Substitutions in an antibody Fv against a bacterial GIY-YIG protein

The target was a bacterial GIY-YIG domain-containing protein.

Target sequence: MYYFYILRCSDSSLYCGMTSNLEKRVGEHNSNSSKGAKYLRSKKPVVLVYSETFPDIKTAMNRELQIKRWTKDKKEALIKGDVELLKKL

Starting Fv, with heavy (H:) and light (L:) chains each numbered sequentially: VH: EVQLVQSGAEVKKPGASVKVSCKASGYTITLWISHWVRQAPGQGLEWIGYIIPQNGETTYRRKFQGRVTMTADTSTSTVYMELSSLRSEDTAVYYCARGLSLGGTTVTLDYWGQGTLVTVSS VL: DVQVTQSPSSLSASVGDRVTITCRSSQSLEDEILGDVLSWYLHKPGKAPQLLIYEASNRASGVPDRFSGSGSGTDFTLTISSLQPEDFATYYCQQGLPGSSTFGQGTKVEIK

Predicted complex (target, then binder):
């Protein structure tokens, strides 16, 4: 199983990623180790606020590429499940 | 190993309340959504609602609105469902279950507790 | 709430048979972002339900490949290509729309 995910950072910004293991990856981002994303080091703690599950890596990667370029408002609408707002943005 | 272990069977009188617990192990409950489903004798499955343990947000099926309360204790990895003003038709097996993913709040349930029988009789 | 209706309500079959169960939704379950929000479960008395299929056609982890799901919009099908002794159970479809999920009435698959 593969996951697209969105984290909320300590400064309220959003970070998109993809992983095969949500628990391990969120732990890496919140740890002091170099395994977490460099961008997130000054933005800890991070909180998982959204995920989608995929049977294969290619589909998960394509979803990450699609969504990470969205505006913050569009990502927030996705997190809330507000499809009507998402369509307007 | 993902496990959901529920509290034991309960016998209640009409008008009382019941609170069922669901202790999770093998995963971090703040990364997932927790759901409740019931099955009355001779009936099918009925979805009740969910809680997002990470922030405490809840959504209940309209039928249960005003009678159900879901809570989470992240320090003990436990979620709870309380049903009040019990009636004989609330007699059912109550299940907790984990949602397949977080966000968008679609209801797909990949791991289930063993069930808790609640009997409401006068 | 969006209702889902299964057909048949019960069936009798032998080991090795191909079994087909249908689920019809009162409204389209297609979502541009979420896909088809329909799942299939297996349930045996005294046991917890088991997820078989999610998003209409995706097999859950550890589910044998004799189980397959198909369909979109309002019409969905669960197929068991070769029925095994452990497959005698009640099957439920479920629409997973946020805030209003409902299950079908169930299809009991019995040994002939």
């Amino acid at each position: 199983m593969y996951y697209f995910y969105i984290l909320r950072c300590s400064d309220s910004s959003l970070y998109c990623g993809m992983t095969s293991n949500l628990e391990k990856r969120v732990g890496e981002h919140n740890s002091n180790s170099s395994k977490g994303a460099k961008y997130l080091r000054s933005k800890k703690p991070v909180v998982l606020v959204y995920s989608e599950t995929f049977p294969d890596i290619k589909t998960a990667m394509n979803r990450e590429l699609q969504i990470k370029r969205w505006t913050k408002d569009k990502k927030e609408a996705l997190i809330k499940g507000d499809v009507e707002l998402l369509k307007k943005l | 190993e993902v496990q959901l272990v529920q509290s034991g069977a309960e016998v209640k009188k009409p008008g009382a309340s019941v609170k069922v617990s669901c202790k999770a192990s093998g995963y971090t409950i703040t990364l997932w959504i927790s759901h409740w489903v019931r099955q009355a004798p001779g009936q099918g499955l009925e979805w009740i609602g969910y809680i997002i343990p990470q922030n405490g947000e809840t959504t209940y099926r309209r039928k249960f609105q005003g009678r159900v309360t879901m809570t989470a204790d992240t320090s003990t990895s436990t979620v709870y469902m309380e049903l009040s003003s019990l009636r004989s038709e609330d007699t059912a097996v109550y299940y907790c279950a984990r949602g397949l993913s977080l966000g968008g709040t679609t209801v797909t349930l990949d791991y289930w507790g063993q069930g808790t029988l609640v009997t409401v009789s006068s | 709430d969006v209702q889902v209706t299964q057909s048949p309500s019960s069936l009798s079959a032998s080991v090795g048979d191909r079994v087909t169960i249908t689920c019809r939704s009162s409204q389209s379950l297609e979502d541009e972002i979420l896909g088809d929000v329909l799942s299939w479960y297996l349930h045996k008395p005294g046991k917890a339900p088991q997820l078989l299929i999610y998003e209409a056609s995706n097999r859950a982890s550890g589910v044998p490949d004799r189980f397959s799901g198909s369909g979109s919009g309002t019409d969905f099908t669960l197929t068991i290509s070769s029925l095994q002794p452990e497959d005698f159970a009640t099957y439920y479809c479920q629409q997973g729309l946020p805030g209003s999920s409902t299950f079908g009435q169930g299809t009991k698959v019995e040994i002939k």

All structures and binding outcomes described here were computed rather than measured.

Step 1 combined H:T28S and H:L102S. H:T28, in CDR-H1, hydrogen-bonded to target E23, while H:L102, in CDR-H3, lay against target L48, V49 and Y50 and bonded to S51 through its backbone. Predicted affinity fell sharply relative to the starting design. The variant had no reliably modelled pose. Serine probably offered too little nonpolar surface at H:102, though either substitution could have contributed. The starting design remained the current lead.

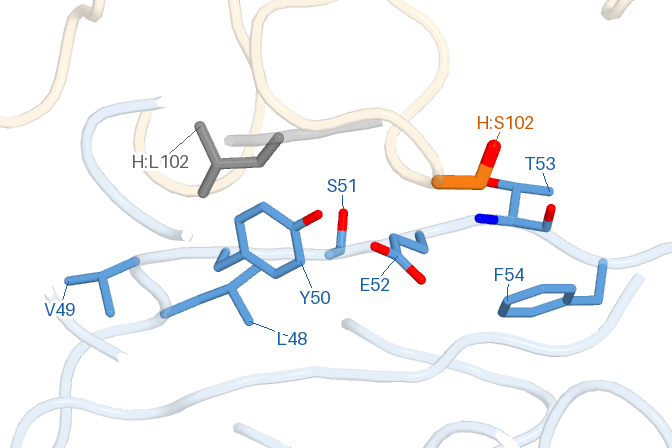
H:L102S laid onto the starting pose near target L48, V49, Y50 and S51, with the old side chain gray, the new one orange and target residues blue. Dashes in these pictures mark polar contacts in a single prediction; a bond that most other predictions lack is treated as absent in the text.

Step 2 paired H:G103T with L:I33D. H:G103 grazed target V49, Y50 and I79, and L:I33, in CDR-L1, rested on target L86. The complex was predicted to form far less readily, and the pair was dropped. No dependable structure emerged, but a charge beside leucine may have been costly, as may a branched side chain at H:103.

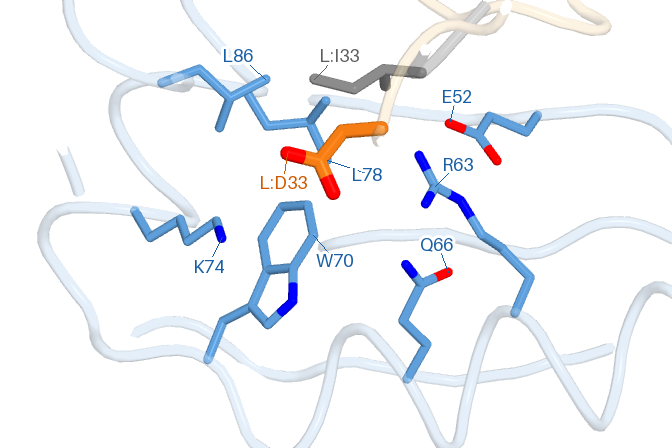
L:I33D with target R63, W70, L78 and L86.

Step 3 introduced H:T28E and H:G104S. The threonine bonded to target E23, and the glycine sat at the edge of target I79 and G81. Together they appeared highly detrimental to predicted binding. The new contacts could not be established, although repulsion between H:E28 and target E23 was a plausible cause.

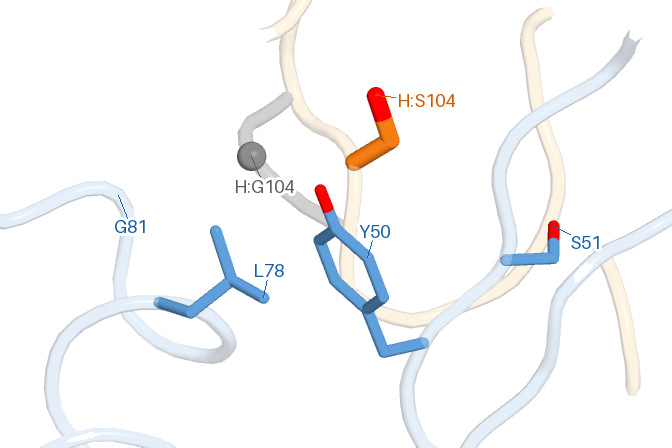
H:G104S laid onto the starting pose near target Y50, L78 and G81.

Step 4 tested H:L31I and H:Q54Y. H:L31 leaned on target E23 and L48, and H:Q54, in CDR-H2, on target V47. Computed affinity dropped far below that of the current lead. The Fv could not be placed with confidence. Isoleucine branches closer to the backbone than leucine, and tyrosine is bulkier than glutamine, so either might have spoiled the fit.

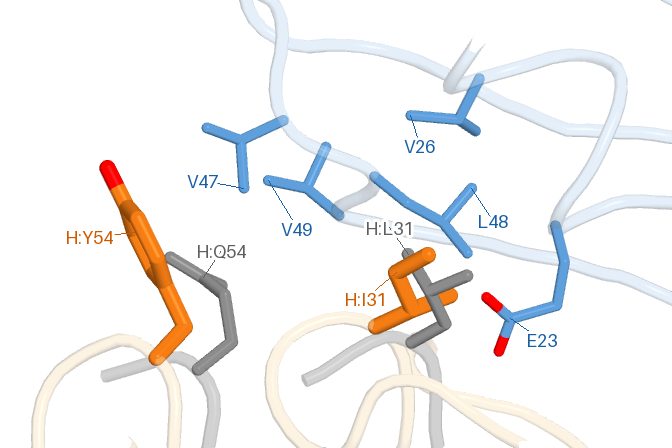
H:L31I and H:Q54Y with target E23, V47 and L48.

Step 5 made H:L102I and L:Y54R. The leucine covered target L48 to Y50 and bonded to S51, while the framework tyrosine touched target M1. The complex was expected to form much less readily, so the current lead stood. With no trustworthy pose, the cause remained open: isoleucine may have disturbed the backbone pairing, or charged arginine may have suited methionine poorly.

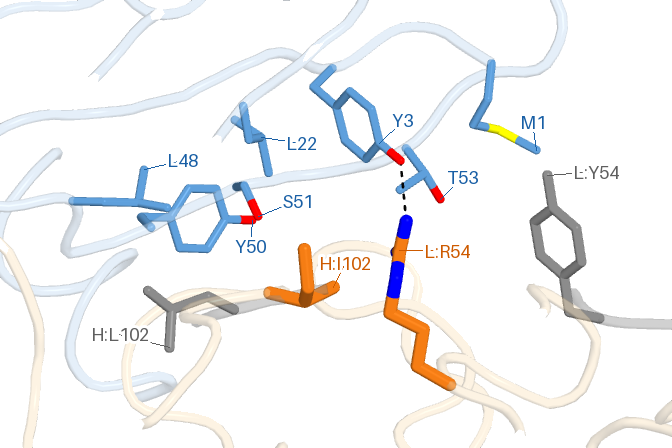
H:L102I and L:Y54R with target M1, L48, Y50 and S51.

Step 6 joined H:G104W to L:Y54F. The glycine had only skimmed target I79 and G81, and the tyrosine lay against target M1. The pair appeared beneficial to predicted binding, and this variant became the current lead. H:W104 lightly brushed target Y50 and I79, while L:F54 kept the M1 contact. Added hydrophobic surface may have helped, but these contacts did not clearly explain the gain.

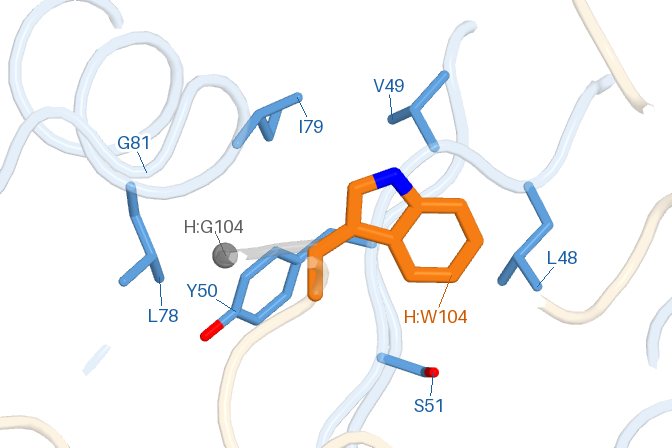
H:G104W with target Y50, I79 and G81.

Step 7 combined H:T28N with the reversion L:F54Y. In the current lead, the backbone of H:T28 bonded to target E23, and L:F54 touched target M1. Predicted affinity fell, and neither substitution was kept. H:N28 scarcely reached E23, L:Y54 still met M1, and the backbone of L:I33 gained a hydrogen bond to target R63. The lost E23 bond was a possible cause, though its effect was not isolated.

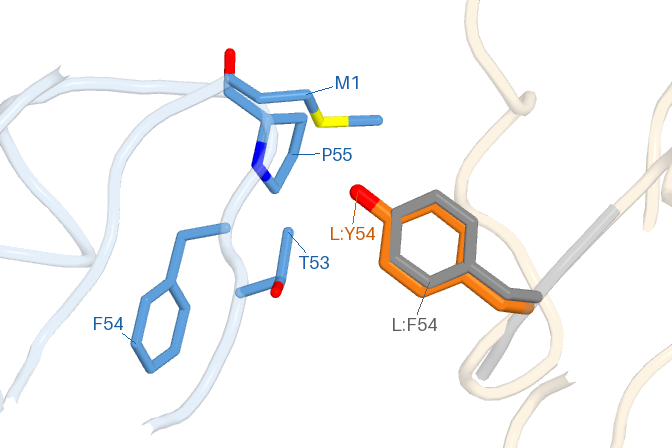
L:F54Y with target M1, T53, F54 and P55.

Step 8 tried H:L31K and H:L100V. H:L31 contacted target E23 and L48, and H:L100 sat against target T53. The modelled complex formed far less readily, and its geometry was uncertain. Lysine might have paired with E23, but it probably made a poor neighbour for L48, and the shorter valine may have fallen short of T53.

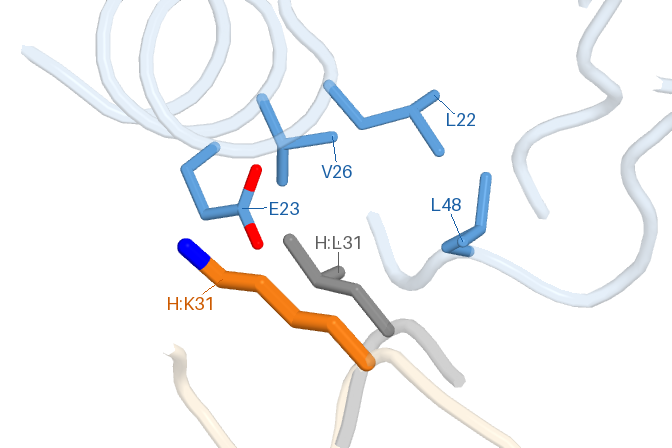
H:L31K laid onto the current lead's pose near target L22, E23, V26 and L48.

Step 9 altered CDR-H3 with H:S101G and H:G103D. The serine made glancing contact with target S51, E52 and T53, as did the glycine with target Y50. The pair appeared strongly detrimental to computed binding and was set aside. No reliable pose was found. Glycine may have loosened the loop, or aspartate may have brought an unpaired charge against Y50.

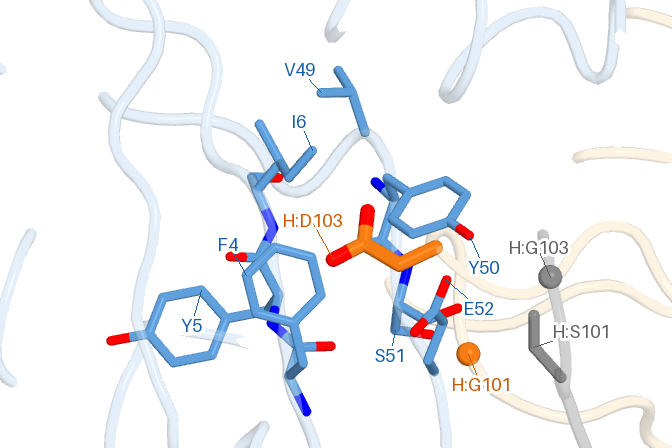
H:S101G and H:G103D laid onto the current lead's pose near target V49, Y50, S51 and E52.

Step 10 brought in H:G103S and H:W104F. Both old residues brushed target Y50, and the tryptophan also grazed target I79. Predicted affinity rose, making this variant the current lead. H:S103 now settled against Y50, and H:F104 against target I79 and K80. Elsewhere, H:S101 met target E52, H:T105 met target V83, and L:D31 formed a salt bridge with target K87. Together, the small serine and the trimmer ring seemed to let the loop sit closer.

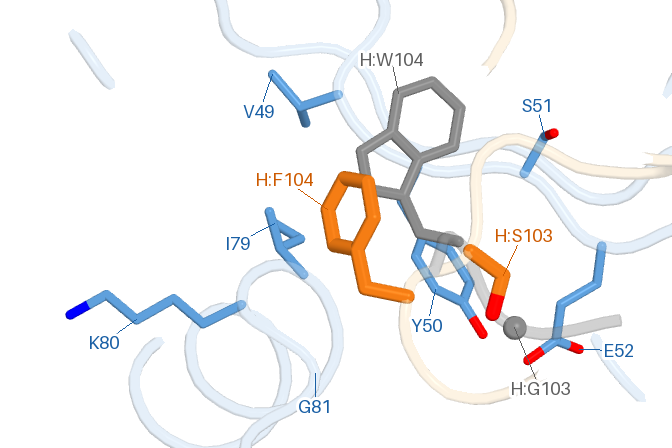
H:G103S and H:W104F with target Y50, I79, K80 and G81.

Step 11 paired H:T28N with H:S101H. The backbone of H:T28 bonded to target E23, while H:S101 touched target E52 and hydrogen-bonded to both the backbone and side chain of target T53. The complex was predicted to form far less readily, and the pair was discarded. H:H101 lay against E52 and T53 but lost the bond to the T53 side chain, and H:N28 hardly touched E23. H:L102 gained contact with target S51, but hydrogen bonds from H:W32 to E23 and from H:Q54 to the target L48 backbone disappeared. The extra packing apparently could not replace the lost polar contacts.

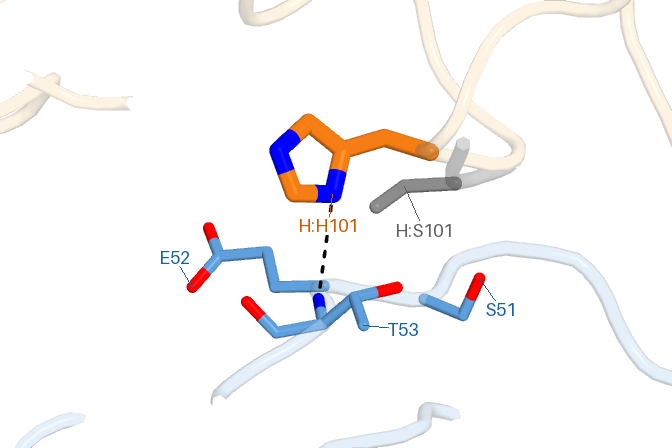
H:S101H with target S51, E52 and T53.

Step 12 combined H:F104P and L:F54Y. H:F104 rested on target I79 and K80, and L:F54 on target M1. The pair appeared favorable for predicted binding and was carried into the current lead. H:P104 nestled against target Y50 and G81, and L:Y54 stayed on M1. The H:T28 side chain gained a hydrogen bond to target E23, although H:W32 and H:Q54 lost theirs to target E23 and L48. Proline may have stiffened the loop in a suitable shape, but it was not tested alone.

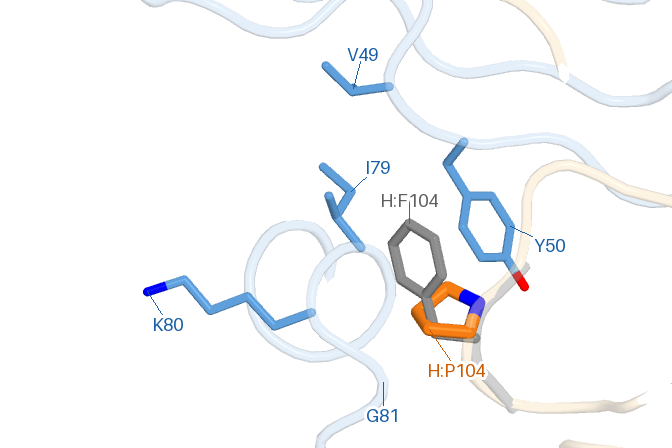
H:F104P with target Y50, I79, K80 and G81.

Step 13 tested H:L100Y and L:S61A. H:L100 lay on target T53 and bonded to it through its backbone, while L:S61, in CDR-L2, only grazed target M1. Modelled affinity fell steeply, leaving the current lead in place. H:Y100 kept the leucine's contacts and added a hydrogen bond to the T53 backbone, and L:A61 still grazed M1. The contacts did not account for the loss.

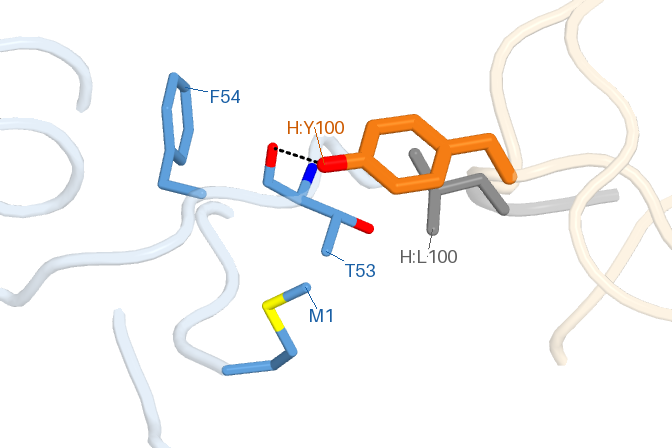
H:L100Y with target M1, T53 and F54.

Step 14 made L:I33V and L:Y54F. The isoleucine touched target L86 and bonded through its backbone to target R63, and the tyrosine met target M1. The complex was expected to form about as readily as before, so the current lead was retained. All these contacts persisted, suggesting that neither the extra carbon of isoleucine nor the tyrosine hydroxyl mattered much here.

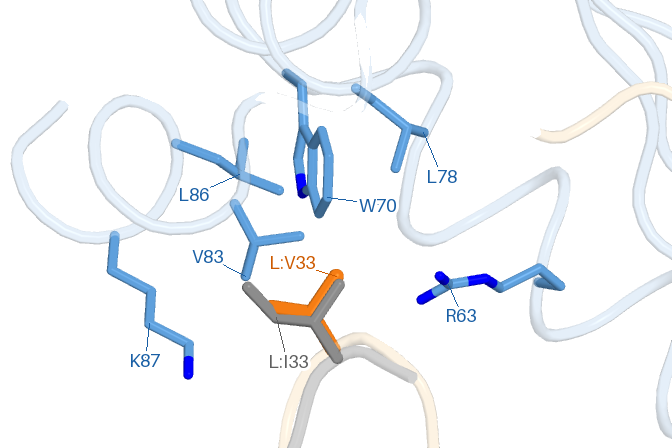
L:I33V with target R63, V83, L86 and K87.

Step 15 joined H:T28N to H:L102F. The threonine hydrogen-bonded to target E23, and the leucine covered target L48 to Y50 while its backbone paired with S51. The pair appeared roughly inconsequential for predicted binding and was not adopted. H:N28 touched E23 without a hydrogen bond, while H:F102 preserved the leucine's contacts and also pressed against S51. The larger ring may have offset the lost bond, or both substitutions may have been nearly neutral.

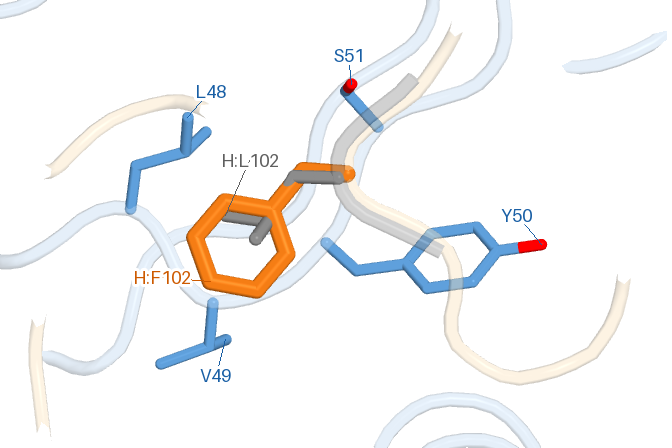
H:L102F with target L48, V49, Y50 and S51.

The best design was the one from step 12, which differed from the start only by H:G103S and H:G104P. It was predicted to bind far better than the starting Fv, and its interface was modelled with confidence.

Best design: VH: EVQLVQSGAEVKKPGASVKVSCKASGYTITLWISHWVRQAPGQGLEWIGYIIPQNGETTYRRKFQGRVTMTADTSTSTVYMELSSLRSEDTAVYYCARGLSLSPTTVTLDYWGQGTLVTVSS VL: DVQVTQSPSSLSASVGDRVTITCRSSQSLEDEILGDVLSWYLHKPGKAPQLLIYEASNRASGVPDRFSGSGSGTDFTLTISSLQPEDFATYYCQQGLPGSSTFGQGTKVEIK

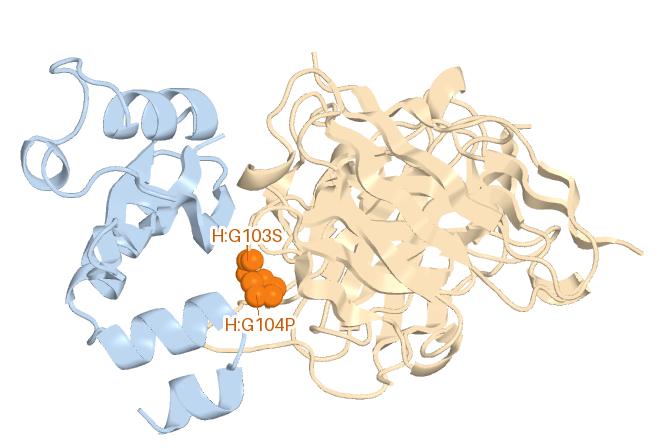
The whole final complex, with the target pale blue, the Fv pale orange and the side chains that differ from the start as orange spheres.

Overall, the predictions favored a CDR-H3 lying along the target strand from L48 to T53. This meant leucine at H:100, a small hydrogen-bonding serine at H:101, and a large hydrophobic residue at H:102, leucine or possibly phenylalanine, with its backbone paired to target S51. Beside target Y50 and G81, serine at H:103 with proline at H:104 fared best.

Around that core, the predictions favored threonine at H:28 for target E23, with H:L31, H:W32 and H:Q54 covering target L48, Y3, L22 and V47. On the light chain, they favored an aliphatic residue at L:33 against target L86, an aromatic ring at L:54 against target M1, and L:D31 opposite target K87.

They disfavored variants that put a charge at H:28, H:31, H:103, L:33 or L:54, branching near the backbone at H:31, H:100, H:102 or H:103, a ring at H:54, H:100 or H:101, or serine at H:102. Because every step changed two residues, each of these single-position preferences remained an inference.